Researcher: The target is the Fe-S cluster assembly protein HesB from Eubacteriales, with this sequence: MEDMNILITNEAKKELDKLLASSDKTCIRILTRCITMTSDAKVDLELDEPNDNDNLYDVDGYKVIINKVLDSQMNYITISFGGLLSRGSFCVDVDFNFYY

The starting design is a 74-residue minibinder: SPRIMDLVKKFYAIVDAFERTGDKARANRRLDALERENEQTLEELLAEGESPAALDFFRFKFKMMLTIMRMRAQ

In silico complex, binder last:
């Protein structure tokens, strides 16, 4: 399995600690929300537990899970929090390998 | 382009058949074949003068749709 490059910013770590502390889930799942031909794909995160379809990563002590099929389409991921247009929310930026 | 619409119709036919039957192996075989057809079709459309930016946009959206459906058929 090729290494996944996952970066979590310090601001995101602070917010993840809060989420994990208030949940019985132990892992951070990277997922896509619904997409149609008329809407953009959105990559997001949620707290969850791993299953057999996931790859598991340890990123600075955070357990990150990604469905194996989705994982195979990604080169690297940056998890951040806050910003001009994303006040009070996480931002999951993904470099997909769909391009030539 | 009517060829692009045909690809989208084929995709939703795969989704519909999977929802009715639950046949994961068949769905994945059809998705693999459709992905190959998509790449060939887009290369042909590019050679015919279609906008590279429009084709790249469709390729991204369609590959994301295939990925999501493959996850559903895991």
């Amino acid at each position: 399995m090729e290494d996944m490059n996952i970066l979590i910013t310090n601001e995101a770590k602070k917010e993840l600690d809060k989420l994990l502390a208030s949940s019985d889930k132990t892992c951070i799942r990277i997922l896509t929300r619904c997409i149609t031909m008329t809407s953009d794909a959105k990559v997001d995160l949620e707290l969850d537990e791993p299953n057999d379809n996931d790859n598991l990563y340890d990123v600075d002590g955070y357990k990150v899970i990604i469905n194996k099929v989705l994982d195979s389409q990604m080169n690297y991921i940056t998890i951040s929090f806050g910003g001009l247009l994303s006040r009070g929310s996480f931002c999951v930026d993904v470099d997909f390998n769909f391009y030539y | 382009s009517p060829r692009i619409m045909d690809l989208v119709k084929k995709f939703y036919a795969i989704v519909d058949a999977f929802e009715r039957t639950g046949d994961k192996a068949r769905a994945n075989r059809r998705l693999d074949a459709l992905e190959r057809e998509n790449e060939q079709t887009l290369e042909e459309l590019l050679a015919e003068g279609e906008s590279p930016a429009a084709l790249d946009f469709f390729r991204f959206k369609f590959k994301m749709m295939l990925t999501i459906m493959r996850m559903r058929a895991q």

How does it sit on the target?

Modeller: Every structure and binding outcome here is a computational prediction, not a measurement. The binder docks through its third helix. Its Phe60, Lys63 and Met64 gather around the target's Phe98, with Met64 also reaching Ile35, Ala41 and Phe96. Binder Val8, Phe58 and Met65 surround Met37 in a target loop, while Arg59 meets the target's aromatic tail. Farther along the binder, Thr67, Arg70 and Met71 rest on a target helix bearing Val69, Leu70 and Gln73. This design is our initial baseline.

Researcher: What do K61R and T67I do together in helix 3?

Modeller: Predicted affinity is about the same, so the baseline stays. Arg61 keeps lysine's contacts with the target's Met37 and Ser39 backbone, but loses the hydrogen bond to Thr36 and salt bridge to Asp40. Ile67 retains threonine's contacts and adds target Phe98. These effects may cancel, or each may be small.

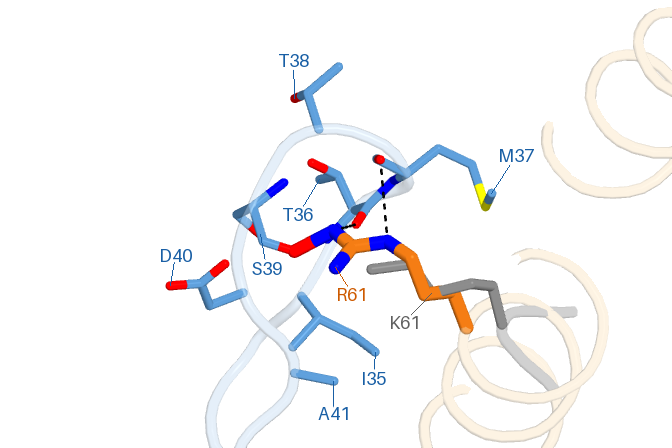
K61R near target Thr36, Met37, Ser39 and Asp40, with the old side chain gray, the new one orange and target residues blue. The close-ups each come from a single predicted structure, whose polar contacts are dashed; the description keeps to bonds found in a majority of the models.

Researcher: What about T67S?

Modeller: It ranks far worse. Thr67 lies against the target's Leu70 and Gln73, whereas the serine variant has no reliable docking arrangement. Serine keeps the hydroxyl but lacks the methyl group, suggesting that the branched shape, which isoleucine shares, matters here.

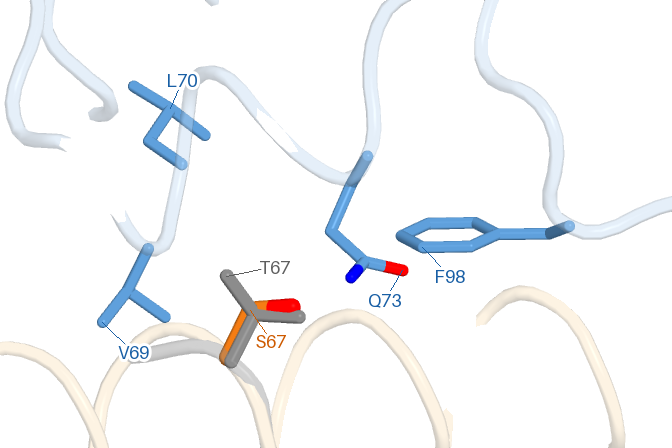
T67S laid onto the baseline pose, near target Leu70, Gln73 and Phe98.

Researcher: And T67W, at the same position?

Modeller: Predicted affinity is much lower, and no convincing complex emerges. The indole is probably too large for the space threonine occupies beside target Leu70 and Gln73.

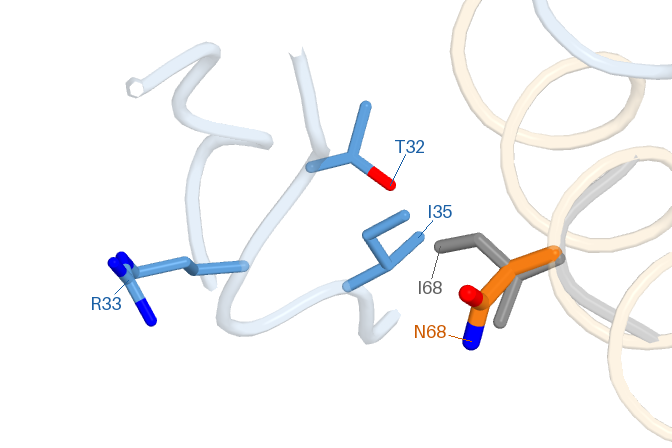
I68N near target Thr32, Arg33 and Ile35.

Researcher: How does I68N, one residue along, compare?

Modeller: It ranks about level with the baseline and is not kept. Asparagine touches the target's Ile35 as isoleucine does, and binder Met64 gains contact with target Thr32. Despite its nonpolar neighbour, this position apparently accepts a compact polar group.

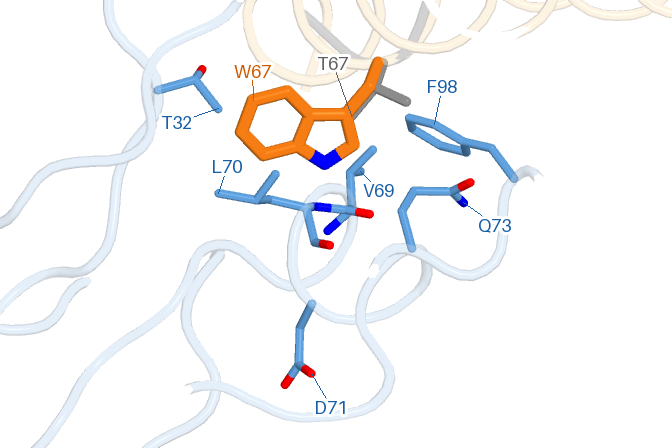
T67W laid onto the baseline pose, near target Val69, Leu70 and Gln73.

Researcher: What happens with K63G and R70N?

Modeller: The pair is strongly disfavored by the calculation. In the baseline, Lys63 leans on target Phe98 and Arg70 on target Val69; the variant cannot be placed with confidence. Shortening both side chains could remove packing, and glycine could loosen helix 3, but neither mutation can be blamed individually.

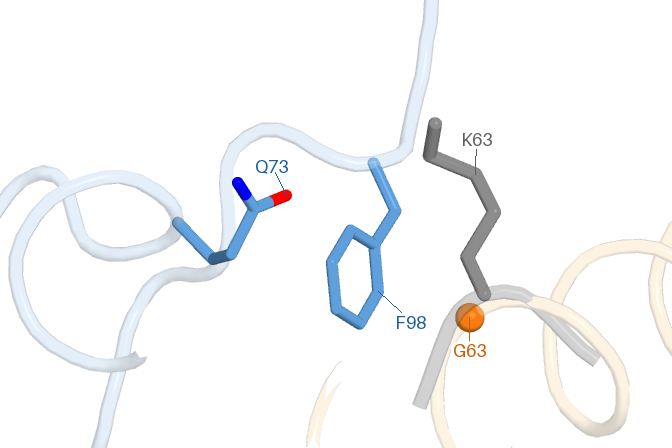
K63G superimposed on the baseline pose, beside target Gln73 and Phe98.

Researcher: How does I68F fare?

Modeller: Predicted affinity decreases sharply, leaving no dependable pose. Isoleucine and asparagine both fit against target Ile35, so the likely difficulty is the bulk of a rigid aromatic ring.

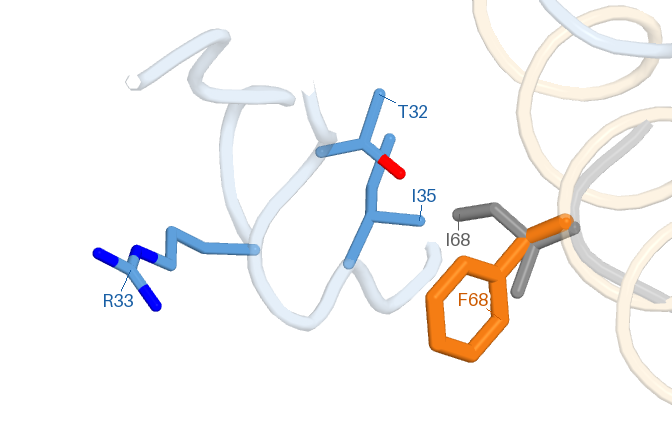
I68F laid onto the baseline pose, near target Thr32, Arg33 and Ile35.

Researcher: What about K61Y with K63V?

Modeller: The ranking hardly moves, and neither mutation is retained. Tyr61 trades lysine's hydrogen bonds and salt bridge for packing along target Ile35, Thr36 and Met37. Val63 still meets target Phe98. Binder Phe60 takes over contact with target Ala41 from Met64, which gains target Thr32. The polar contacts of Lys61 therefore seem replaceable.

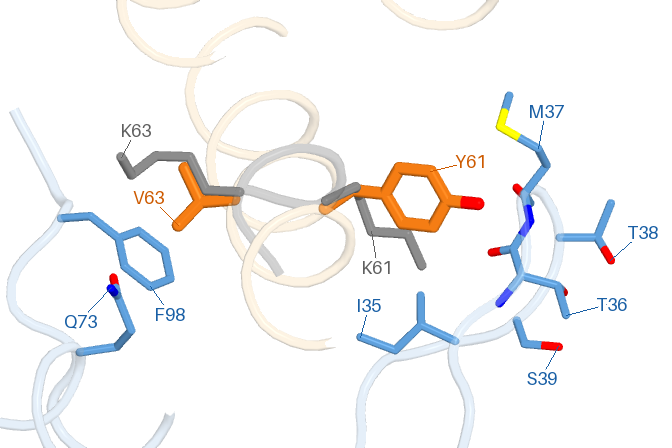
K61Y and K63V with target Ile35, Thr36, Met37 and Phe98.

Researcher: And I68R?

Modeller: This variant ranks far below the baseline, with its placement unresolved. Arginine puts a long, positively charged chain where isoleucine meets target Ile35. Its size may be the problem, as with phenylalanine, and the target's nearby Arg33 and Lys42 could repel it.

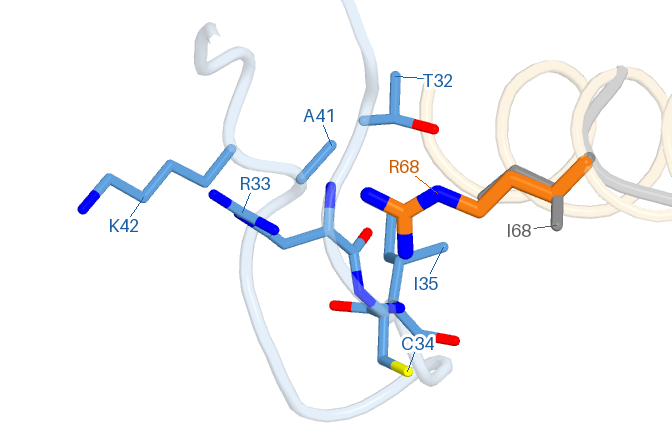
I68R superimposed on the baseline pose, near target Arg33, Ile35 and Lys42.

Researcher: What comes of combining K61L with Q74R, at the binder's C-terminus?

Modeller: Predicted affinity is far lower, and the binder finds no well-defined position. Leucine cannot make the polar contacts of Lys61, although the tyrosine variant manages without them. Arginine may disturb the way Gln74 rests on target Asn53 and Val69 and hydrogen-bonds to target Asn67. Either mutation, or both, could be responsible.

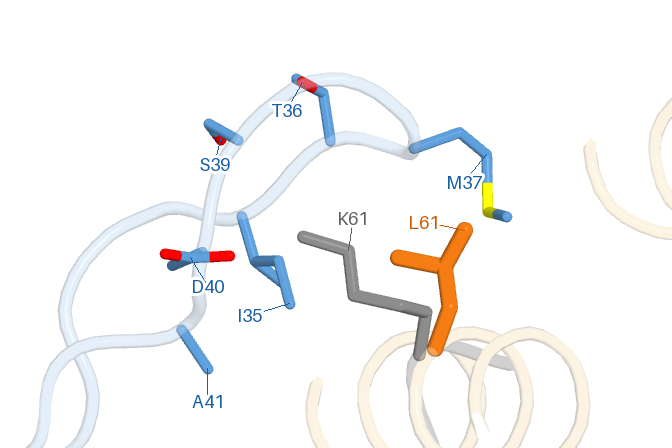
K61L laid onto the baseline pose, near target Thr36, Met37 and Asp40.

Researcher: What does F57D do in helix 3?

Modeller: Predicted affinity increases, and this becomes the baseline. Neither phenylalanine nor aspartate touches the target consistently. Elsewhere, binder Met64 gains target Thr32, while Lys61 loses its hydrogen bond to target Ser39 and Arg70 loses contact with target Val69. These shifts do not readily explain the gain.

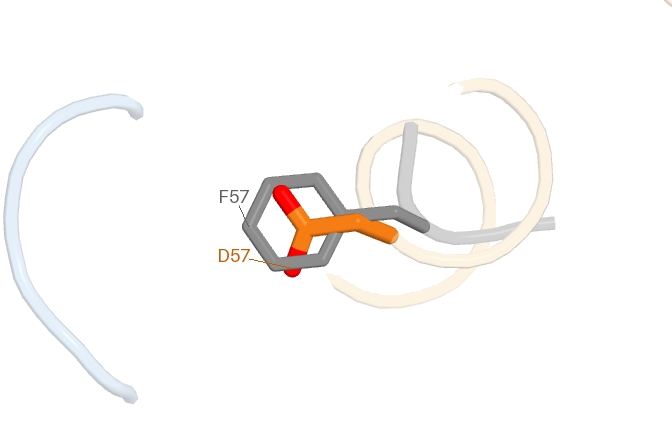
F57D, with no target residue close enough to be drawn.

Researcher: How about R59N on that background?

Modeller: It is favored by the calculation and carried forward. In this baseline Arg59 only grazes target Phe98 and Tyr100, whereas Asn59 settles against Tyr100. Binder Leu42 and Glu43 now meet that tyrosine too, and Asp56 hydrogen-bonds to it. The shorter side chain plausibly lets the target's terminal residue nestle between helices 2 and 3.

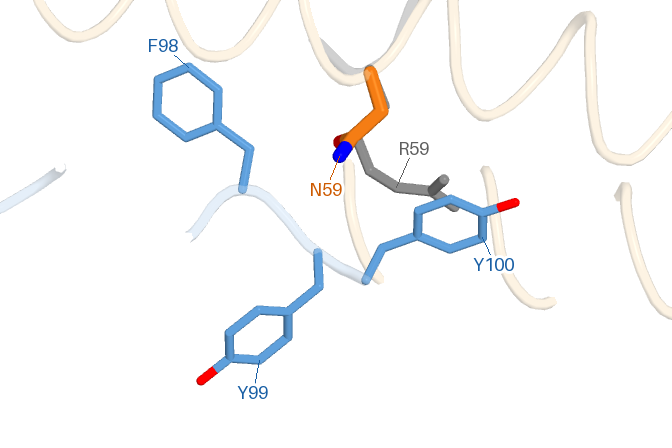
R59N beside target Phe98, Tyr99 and Tyr100.

Researcher: What is the effect of K61W?

Modeller: There is a large decrease in predicted affinity. Lys61 now simply lies against target Met37, and replacing it leaves no trustworthy complex. Since earlier variants tolerate arginine and tyrosine here, the broader double ring may exceed the room beside this loop.

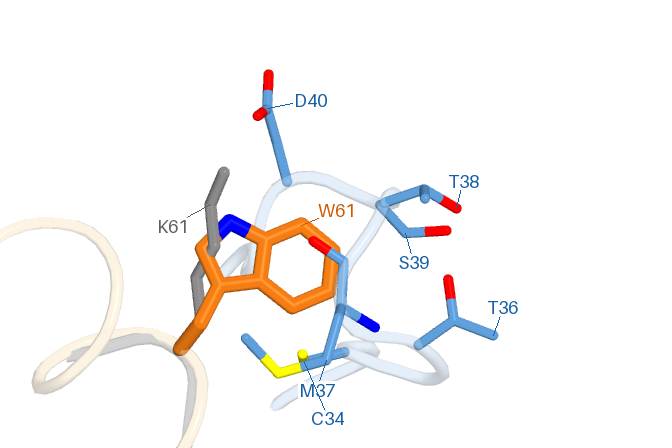
K61W superimposed on the baseline pose, near target Thr36, Met37 and Ser39.

Researcher: And E39N, in helix 2?

Modeller: It ranks better and joins the baseline. Both glutamate and asparagine contact target Tyr100, so the contacts offer no clear reason. Removing a negative charge near the target's C-terminus might help.

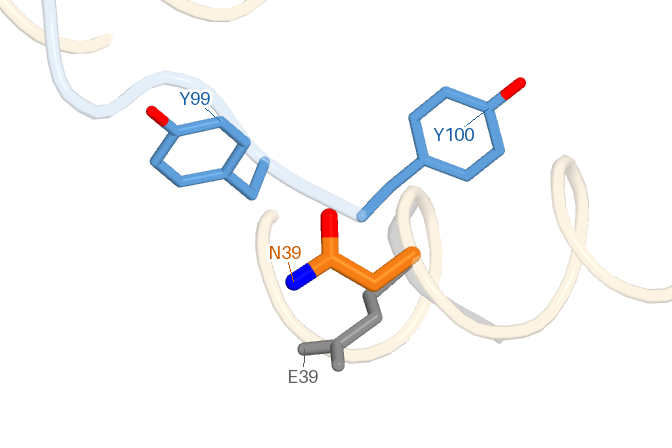
E39N beside target Tyr99 and Tyr100.

Researcher: Where does F62L, in helix 3, rank?

Modeller: Far worse, with no credible binding pose. Phe62 only brushes target Met37, which hardly accounts for so large a loss. Its ring may instead support the binder's own fold in a way leucine cannot.

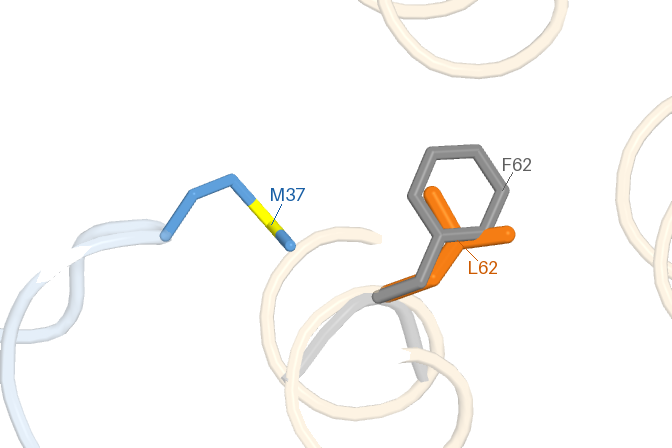
F62L laid onto the baseline pose, beside target Met37.

Researcher: What about L42I together with I68D?

Modeller: Predicted affinity is higher, and both mutations are kept. Ile42 still meets target Tyr100, and Asp68 still meets target Ile35. Around them, binder Leu46, Met65 and Met71 gain packing on target Tyr100, Ile35 and Leu70, respectively. Aspartate is compact, like the tolerated asparagine, and may suit the target's nearby positive charges, but its contribution cannot be separated from that of Ile42.

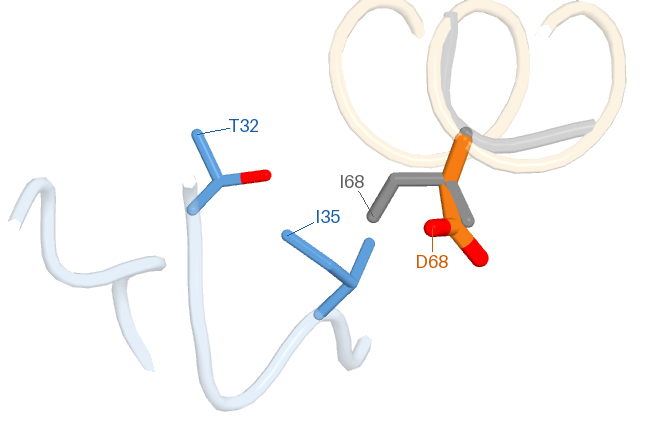
I68D beside target Thr32 and Ile35.

Researcher: How does N59Q compare?

Modeller: The calculation disfavors it, so asparagine stays. In the current baseline, Asn59 hydrogen-bonds to the backbone of target Phe98 as well as touching Tyr100. Glutamine keeps the packing but loses the bond, and binder Asn39 loses contact with target Tyr100. The extra methylene probably carries the amide out of position.

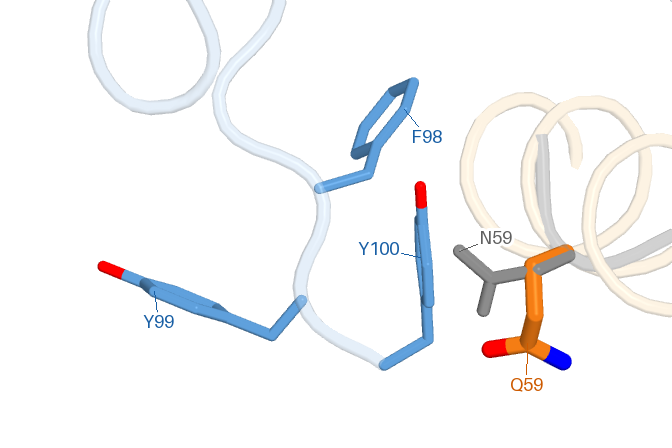
N59Q beside target Phe98, Tyr99 and Tyr100.

Researcher: And M71Y, in helix 3?

Modeller: Predicted affinity decreases greatly. Met71 spans target Asn67, Val69 and Leu70, while tyrosine retains only Asn67. Binder Arg70 also loses target Val69, and a new hydrogen bond from Gln74 to target Asn53 does not compensate. Flexible methionine seems to follow this nonpolar surface better than a rigid ring.

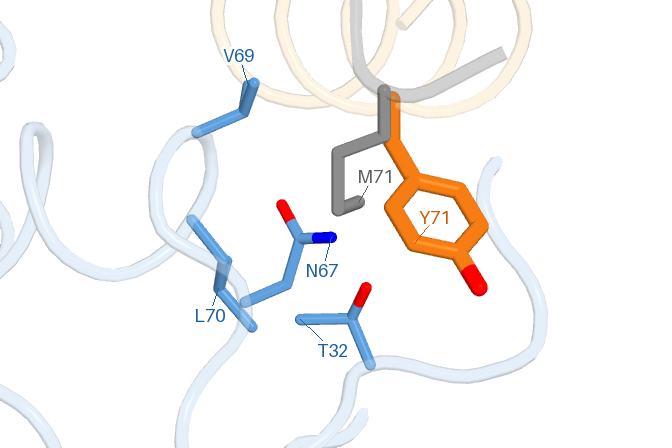
M71Y near target Asn67, Val69 and Leu70.

Researcher: Which design is best overall?

Modeller: The one carrying E39N, L42I, F57D, R59N and I68D. It ranks far better than the start and has a confidently predicted interface. Its sequence is: SPRIMDLVKKFYAIVDAFERTGDKARANRRLDALERENNQTIEELLAEGESPAALDDFNFKFKMMLTDMRMRAQ

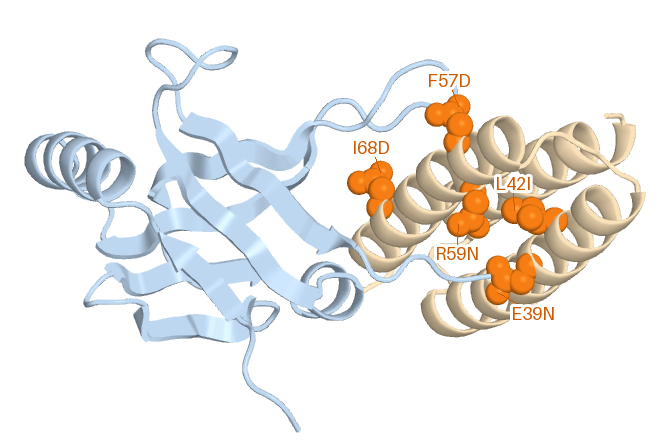
The final complex, with the target pale blue, the binder pale orange and side chains that differ from the start as orange spheres.

Researcher: What does this target want from a binder?

Modeller: The predictions favor a largely nonpolar face on helix 3. Binder Phe60 and Met64 cover target Phe96 and Phe98, while Phe58, Phe62 and Met65 gather around target Met37. Against the target helix, they favor a modest branched residue at binder position 67 and flexible methionine at 71.

Around target Tyr100, the preferred binder arrangement combines Asn39, Ile42 and Leu46 from helix 2 with a hydrogen bond from Asp56 and a short amide at 59 that reaches the target backbone. Binder position 68 accepts compact side chains, polar or nonpolar, and aspartate is favored over phenylalanine at 57, even though it ends up near the like-charged target Asp40.

On the binder, the calculations argue against tryptophan at 61 or 67, serine at 67, phenylalanine or arginine at 68, tyrosine at 71, leucine at 62 and glutamine at 59. K63G with R70N and K61L with Q74R are also disfavored, though only as pairs.